The target was uroporphyrinogen-III synthase from Phyllobacteriaceae.

Target sequence: MRPRVLVTRPEPGASATARRLEEMGFSPVVLPLSETVALPVDLLAVPHDIDAVAVTSANAIRHASRDVIALLASRRLFAVGRKTAKAAREAGFASVIEGSGDAAGLADKIAAELPAGSKILYLTGSVRLDHFEGRITESGLQVFVMETYDTRRIDYPAEAVASALAGGQIDAVLLYSAKAAEALSSLAAQPGMRSLFATARYFCLSERVAASLNAAEKDRISIAAEPTEDALLSLLKATR

Starting minibinder sequence: MSDDDDEVQAEMEQLRAQFKAEFIQLLKDTADSEDMEEFIEEFLQDMVDEFEDVADDPRGKEFAAEVMEEFQEILDKFQR

Co-folded model of the target and the binder:
């Protein structure tokens, strides 16, 4: 009844997009093609004299092992915002200081509250910009990085995909990246999956994304005029 | 430098320009979001993957690192 729209971006984007789709009268089907995964951490590499812990993403806490949490839980933790602070408190950190929502502001808050030379353990992901580290260092503090998570492709067994798509054919697919377009092309080309995508229309964030989508007829591909979710969803709405 | 190397370099520079425009828009769209760092992370992963697809190791990785340094400067200048 409502058009079924496949959303393949990772969380939290997938849920955010799904909510917007529901508000627009679509039926979102969420099947992320990548997810965050825990990384092994060398606890012996952690400096003994860390003055505080800092986090700019709840993923850094979520993927921290029980041993990492136990090691750090009694120390002061600076969280970028409310969501991250909530995750830290739920994980067992006894002293959580909540920032205003951005990494630069968090770094400034830490520098205002701790003496020069203080040692900050930054829990973060493997792919990031050095904005937080650089700002901490420029403020006269020391930063030590613990990478607790990475992003990895989800290799779905055919049964799991079939189950996730059991509601019938996919009417539209939203594609935000060239990597997602490639993965979808491979998935849709499989003999067991072809019927689910037989009449699907593909909505690409940009021409670059569309160029990586090689499983679809050109007349079923639409490209947003600007590389924004608003433009992408406007295209989808215009073609219902 | 061969004709193929020139074409790869031109492709990477074109991608850089496209990603730069997309990154600036991402910052505007997510400026008030507590998920901003996670959206940036999603974007960077996609970008790194594309540069590594266009050019063989280590060239793709080295170019991605250069672009990440530029985007760090853009983020640093971005004010709330």
């Amino acid at each position: 009844m409502r058009p079924r729209v496949l959303v393949t971006r990772p969380e939290p984007g997938a849920s955010a997009t799904a909510r917007r789709l529901e508000e627009m009268g679509f039926s979102p089907v969420v099947l992320p093609l990548s997810e965050t995964v825990a990384l092994p951490v060398d606890l012996l590499a952690v400096p003994h004299d860390i003055d505080a812990v800092a986090v700019t993403s709840a993923n850094a806490i979520r993927h921290a092992s029980r041993d990492v949490i136990a090691l750090l839980a009694s120390r002061r933790l600076f969280a970028v915002g409310r969501k991250t602070a909530k995750a830290a408190r739920e994980a067992g950190f006894a002293s959580v200081i909540e920032g205003s929502g951005d990494a630069a502001g968090l770094a400034d808050k830490i520098a205002a509250e701790l003496p020069a030379g203080s040692k900050i353990l930054y829990l973060t992901g493997s792919v990031r910009l050095d904005h937080f580290e650089g700002r901490i260092t420029e403020s006269g503090l020391q930063v030590f990085v613990m990478e607790t998570y990475d992003t990895r492709r989800i290799d779905y067994p055919a049964e799991a995909v079939a189950s996730a798509l059991a509601g019938g054919q996919i009417d539209a697919v939203l594609l935000y990246s060239a990597k997602a377009a490639e993965a979808l092309s491979s998935l849709a080309a499989q003999p067991g999956m072809r019927s689910l995508f037989a009449t699907a229309r593909y909505f690409c964030l940009s021409e670059r994304v569309a160029a990586s989508l090689n499983a679809a007829e050109k007349d079923r591909i639409s490209i947003a005029a600007e590389p924004t979710e608003d433009a992408l969803l406007s295209l989808l709405k215009a073609t219902r | 430098m061969s004709d193929d190397d020139d074409e790869v370099q031109a492709e990477m520079e074109q991608l850089r320009a496209q990603f730069k425009a997309e990154f600036i828009q991402l910052l505007k769209d997510t400026a008030d979001s507590e998920d901003m760092e996670e959206f940036i992370e999603e974007f960077l992963q996609d970008m790194v993957d594309e540069f590594e697809d266009v050019a063989d190791d280590p060239r793709g990785k080295e170019f991605a690192a250069e672009v990440m340094e530029e985007f760090q400067e853009i983020l640093d200048k971005f004010q709330r």

Every structure and outcome described here was computed, and none was confirmed by experiment.

## Trial 1: F19V

The binder's Phe19, in helix 1, rested against the target's Arg208. F19V was a predicted loss for binding. Valine kept the contact, but probably covered the long arginine side chain less well than an aromatic ring.

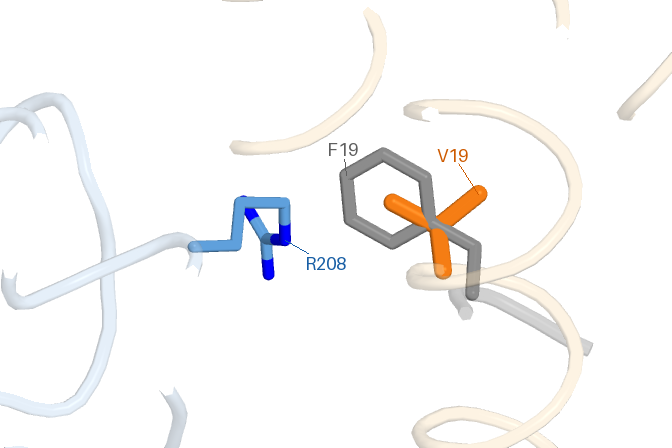
F19V beside Arg208, with the old side chain gray, the new one orange and target residues blue. Dashes in these pictures mark polar contacts in a single prediction; the text follows the consensus of the predictions, so the two can differ.

## Trial 2: E22M, E42Q, D49L, D76T

The binder's Glu22 and Glu42 formed salt bridges with the target's Arg208 and Arg9, respectively, while its Asp49 touched target Lys179 and its Asp76 hydrogen-bonded to target His131. After these four mutations, modelled binding moved downward relative to the incumbent, the best design so far. The pose shifted, both bridges disappeared and binder Thr76 made no lasting contact. Removing four acids from beside basic residues was a plausible cause, though no single mutation could be blamed.

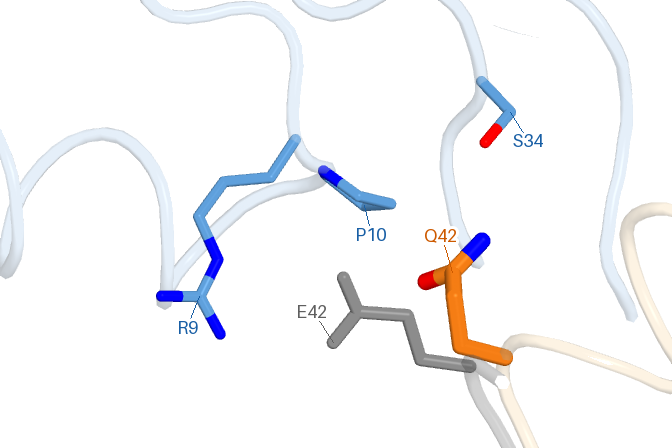
E42Q with target Arg9, Pro10 and Ser34.

## Trial 3: D46Y

Asp46, in the binder's helix 2, lay against the target's Ser177. For D46Y, the predicted outcome was a large loss of affinity. The tyrosine lay against target Lys179 instead, and the binder shifted, suggesting that the site could not accommodate a bulky ring.

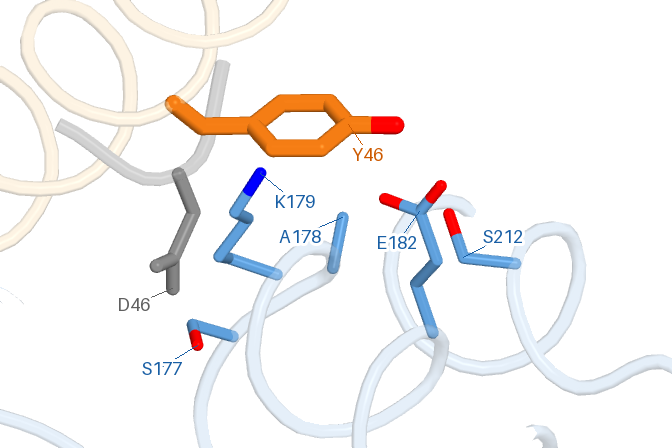
D46Y with target Ser177, Ala178, Lys179 and Glu182.

## Trial 4: E38S

The binder's Glu38 contacted the target's Pro12 and hydrogen-bonded to its Ser57. E38S was predicted to be roughly binding-neutral. Serine retained only the proline contact, so the hydrogen bond was either worth little or offset by adjustments elsewhere.

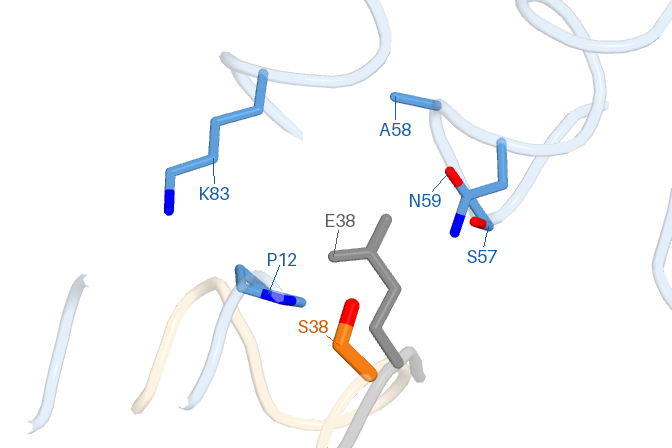
E38S with target Pro12, Ser57 and Lys83.

## Trial 5: E22Q, E34Q, L44M, Q72K

Binder Glu22 paired with target Arg208, and binder Glu34 hydrogen-bonded to the backbone of target Arg82 and Lys83. The binder's Leu44 and Gln72 both touched the target loop around Leu129. With all four mutated, computed binding fell below the incumbent's. In a shifted pose, the Arg208 salt bridge was gone, binder Gln34 exchanged target Lys83 for Ser100, and both loop partners held it less extensively. Any of these changes might have contributed.

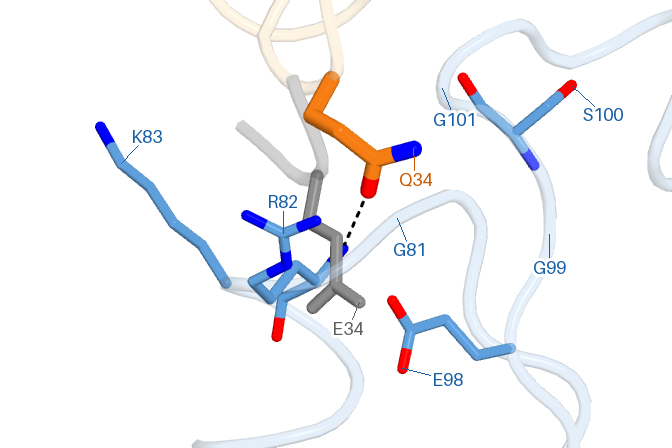
E34Q with target Gly81, Arg82, Lys83 and Ser100.

## Trial 6: Q45N

Gln45, in the binder's helix 2, touched the target's Thr151. The predicted outcome of Q45N was a gain of affinity. Asparagine kept that contact and added target Val127, suggesting that the shorter amide fitted more snugly. This design became the incumbent.

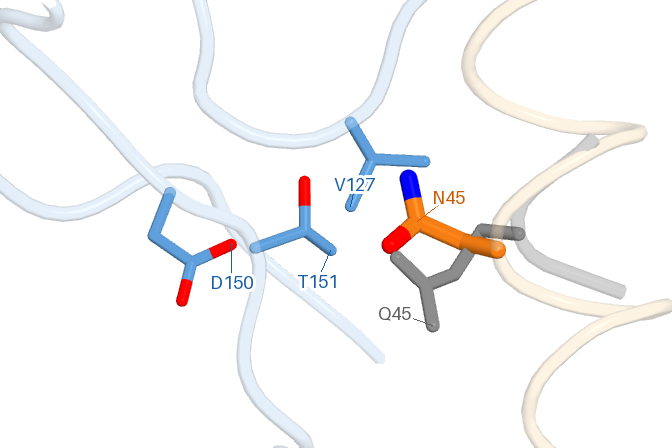
Q45N with target Val127, Asp150 and Thr151.

## Trial 7: Q79E

Near the end of helix 3, the binder's Gln79 met the target's Ala104. Q79E was essentially neutral for predicted binding. The similarly shaped glutamate made the same contact, with no evident partner for its charge, and was not retained.

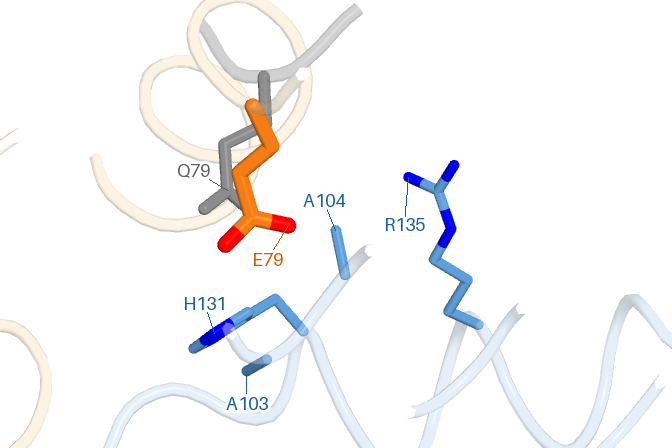
Q79E with target Ala104, His131 and Arg135.

## Trial 8: A21W

Ala21, in the binder's helix 1, had no consistent target contact. After A21W, modelled binding moved neither up nor down appreciably. Tryptophan lay against target Pro227, a common ring pairing, but binder Gln18 lost its hydrogen bond to target Arg208, perhaps cancelling the benefit. The incumbent stood.

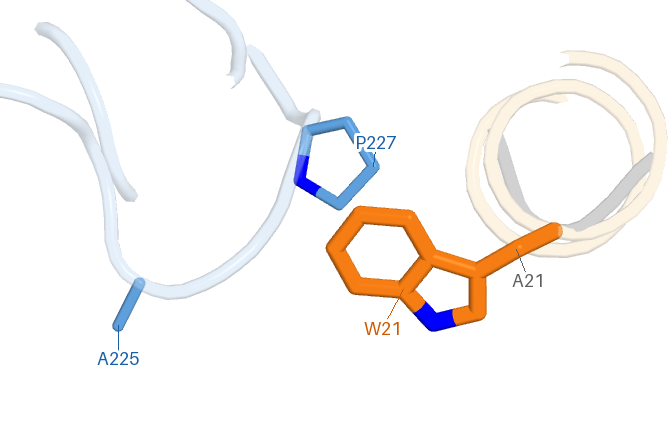
A21W with target Ala225 and Pro227.

## Trial 9: Q18V, F19D, E41P, L75N

The binder's Gln18 and Phe19 engaged target Arg208, its Glu41 hydrogen-bonded to target Tyr149, and its Leu75 lay against target Leu129 and His131. Together, the mutations gave a large predicted loss of affinity. The binder adopted a different pose, with its positions 18 and 19 off the target and 41 and 75 only grazing target Arg208. A proline within helix 2 and two hydrophobic-to-polar exchanges were all plausible causes.

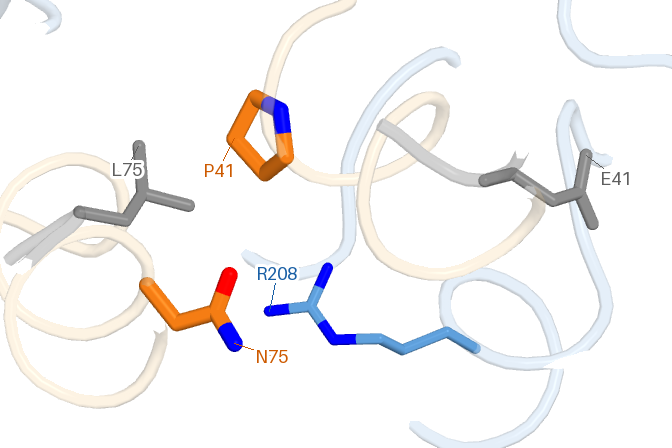
E41P and L75N near target Arg208, with the old binder superimposed on the new pose.

## Trial 10: L15F, E22A, E41D, E50D

The binder's Leu15 touched target Arg208, its Glu22 and Glu50 formed salt bridges with that arginine, and its Glu41 bonded to target Tyr149. This set was a large loss for predicted binding. No reliable pose emerged, so contacts could not explain the result, although three mutations altered partners of the same arginine.

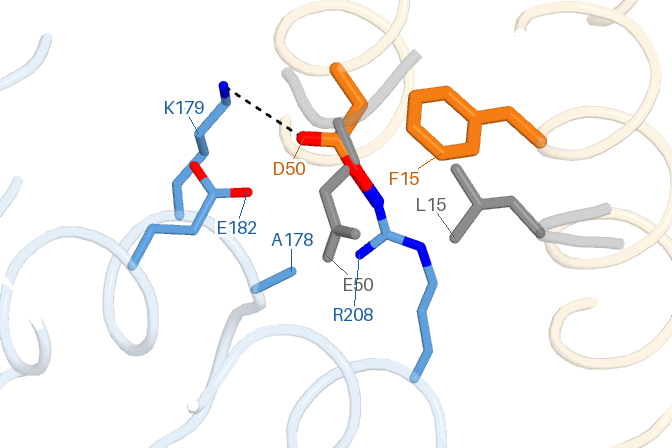
E50D and L15F with target Ala178, Lys179, Glu182 and Arg208.

## Trial 11: E50D

The binder's Glu50 lay against target Ala178 as well as pairing with target Arg208. With E50D alone, computed binding moved downward from the incumbent's. Aspartate, one methylene shorter, lost both contacts and sat near the like-charged target Glu182. Keeping the charge apparently did not compensate for losing reach.

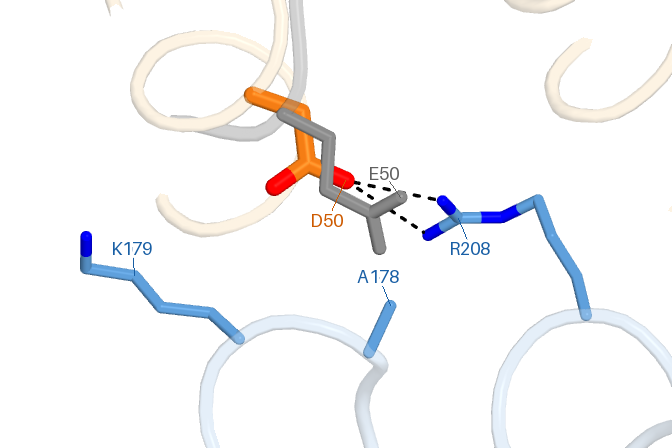
E50D with target Ala178, Lys179 and Arg208.

## Trial 12: A21W, E37L, E50Q, Q79E

In the incumbent, binder Ala21 lacked a steady partner, binder Glu37 touched target Ala103 and bonded to target His131, binder Glu50 paired with target Arg208, and binder Gln79 touched target Ala104. The predicted outcome of the four mutations was a gain of affinity.

The binder's Trp21 met target Pro227, and its Leu37 met target Thr56 and Ala103. Its Gln50 still reached target Arg208, now through a hydrogen bond, while its Glu79 bonded to target His131 despite lying near target Asp102. Since A21W and Q79E had each been neutral alone, the gain probably arose from the other two or from the combination. All four were carried forward.

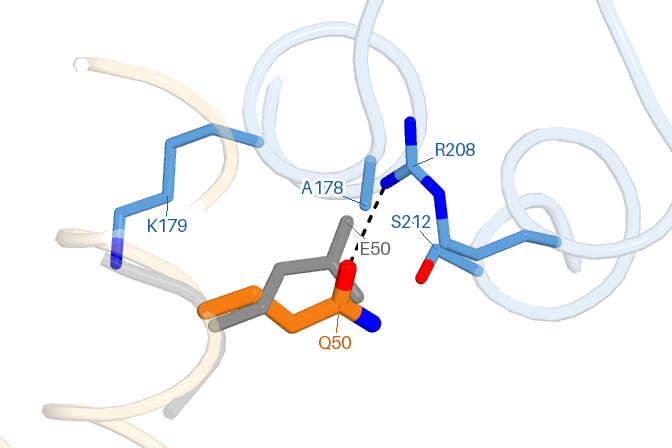
E50Q with target Ala178, Lys179, Arg208 and Ser212.

## Trial 13: D35E, E38D, E41D, N45S

Along helix 2, the binder's Asp35 paired with target Lys83, its Glu38 and Glu41 bonded to target Ser57 and Tyr149, respectively, and its Asn45 touched target Val127 and Thr151. These mutations were collectively about binding-neutral in the prediction. Binder Asp41 kept its hydrogen bond, but the other three contacts diminished. New contacts from the binder's Ser33 and Glu34 may have compensated. None of the mutations was kept.

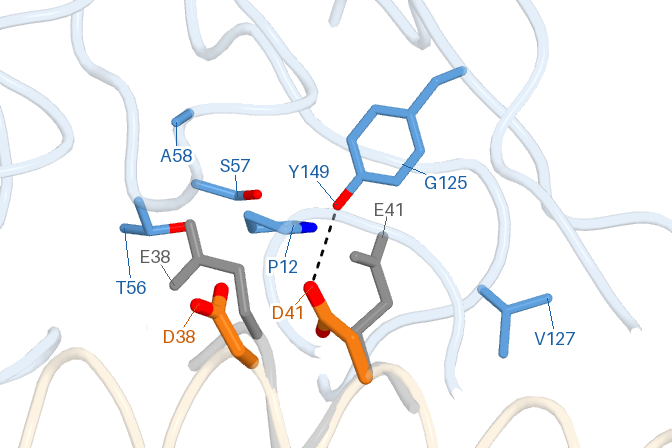
E38D and E41D with target Pro12, Ser57 and Tyr149.

## Trial 14: E22L, F39R, N45R, D53G

The binder's Glu22 and Asp53 formed salt bridges with target Arg208 and Lys179, respectively, its Phe39 brushed target Arg9, and its Asn45 touched target Val127 and Thr151. After the mutations, modelled binding dropped far below the incumbent's. Both bridges vanished, and binder Arg39 lay near the like-charged target Arg9. Binder Arg45 did pair with target Asp150, but this was presumably outweighed by poorer charge matching elsewhere or by a glycine loosening the helix.

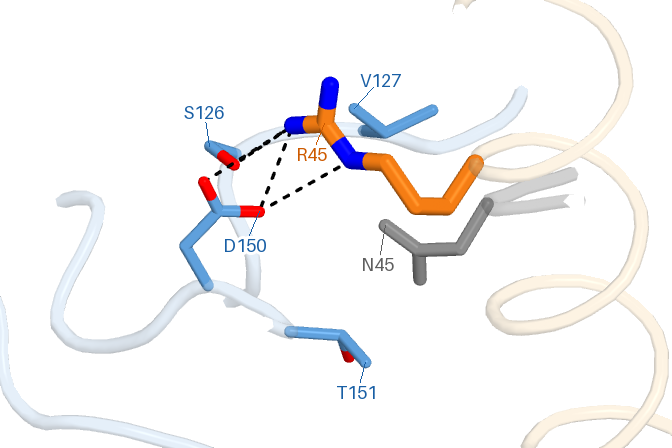
N45R with target Val127, Asp150 and Thr151.

## Trial 15: E42T

The binder's Glu42 formed a salt bridge with target Arg9 and touched target Pro10. For E42T, the prediction was little change in affinity. Threonine kept only the proline contact, while binder Phe39 gained contacts with target Pro12 and Gly13. The bridge therefore seemed replaceable, but the incumbent stood.

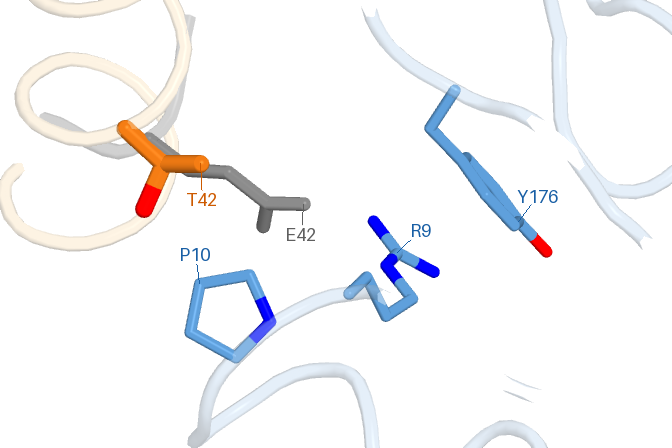
E42T with target Arg9, Pro10 and Tyr176.

## Trial 16: S33P

Ser33, at the start of the binder's helix 2, made no persistent target contact. S33P was a predicted gain for binding. Proline settled against target Gly101 and Asp102, and neighboring binder Glu34 gained hydrogen bonds to target Thr84, although binder Leu37 and Glu38 lost some contacts. Proline is well tolerated in a helix's first turn and may have steadied this end against the target. The mutation was kept.

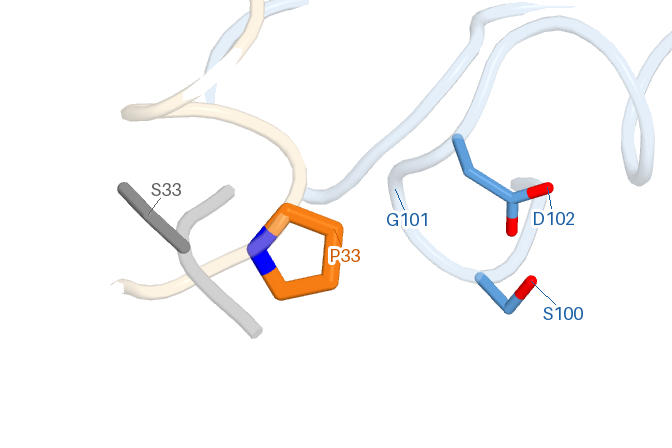
S33P with target Ser100, Gly101 and Asp102.

## What the predictions favored

The best design carried A21W, S33P, E37L, Q45N, E50Q and Q79E. Its predicted binding was far better than that of the starting design, and its interface was modelled with confidence.

Final sequence: MSDDDDEVQAEMEQLRAQFKWEFIQLLKDTADPEDMLEFIEEFLNDMVDQFEDVADDPRGKEFAAEVMEEFQEILDKFER

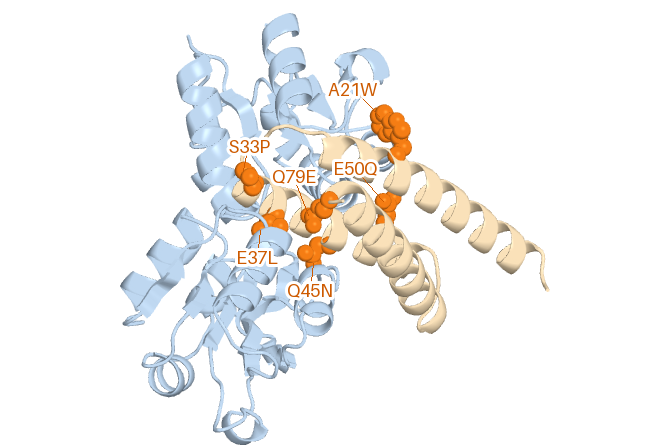
The final complex, with the target pale blue, the binder pale orange and side chains differing from the start as orange spheres.

The predictions favored surrounding the target's Arg208 with an aromatic ring at binder position 19, a small acid at 46 and a polar side chain long enough to reach it from 50, either glutamate or glutamine. Binder Glu22 also appeared valuable, since every design replacing it fared worse, though it was never changed alone.

Elsewhere, the clearest preferences were for proline at binder position 33, against target Gly101 and Asp102, and asparagine at 45, against target Val127 and Thr151. The final model also placed binder Phe23, Leu44, Met68 and Leu75 around target Leu129, anchored binder Glu34 to the backbone of target residues 82 to 84, and gave target His131 polar partners at binder positions 72, 76 and 79. Most of these contacts were not tested individually. Binder positions 21, 38, 42 and 79 each tolerated a single mutation.

The predictions disfavored shrinking binder Phe19, placing a bulky ring at 46 and shortening position 50 to aspartate. On the weaker evidence of combined mutations, they also argued against proline within helix 2, arginine beside the target's Arg9, and removing several acids at once from a binder that faced so many basic residues.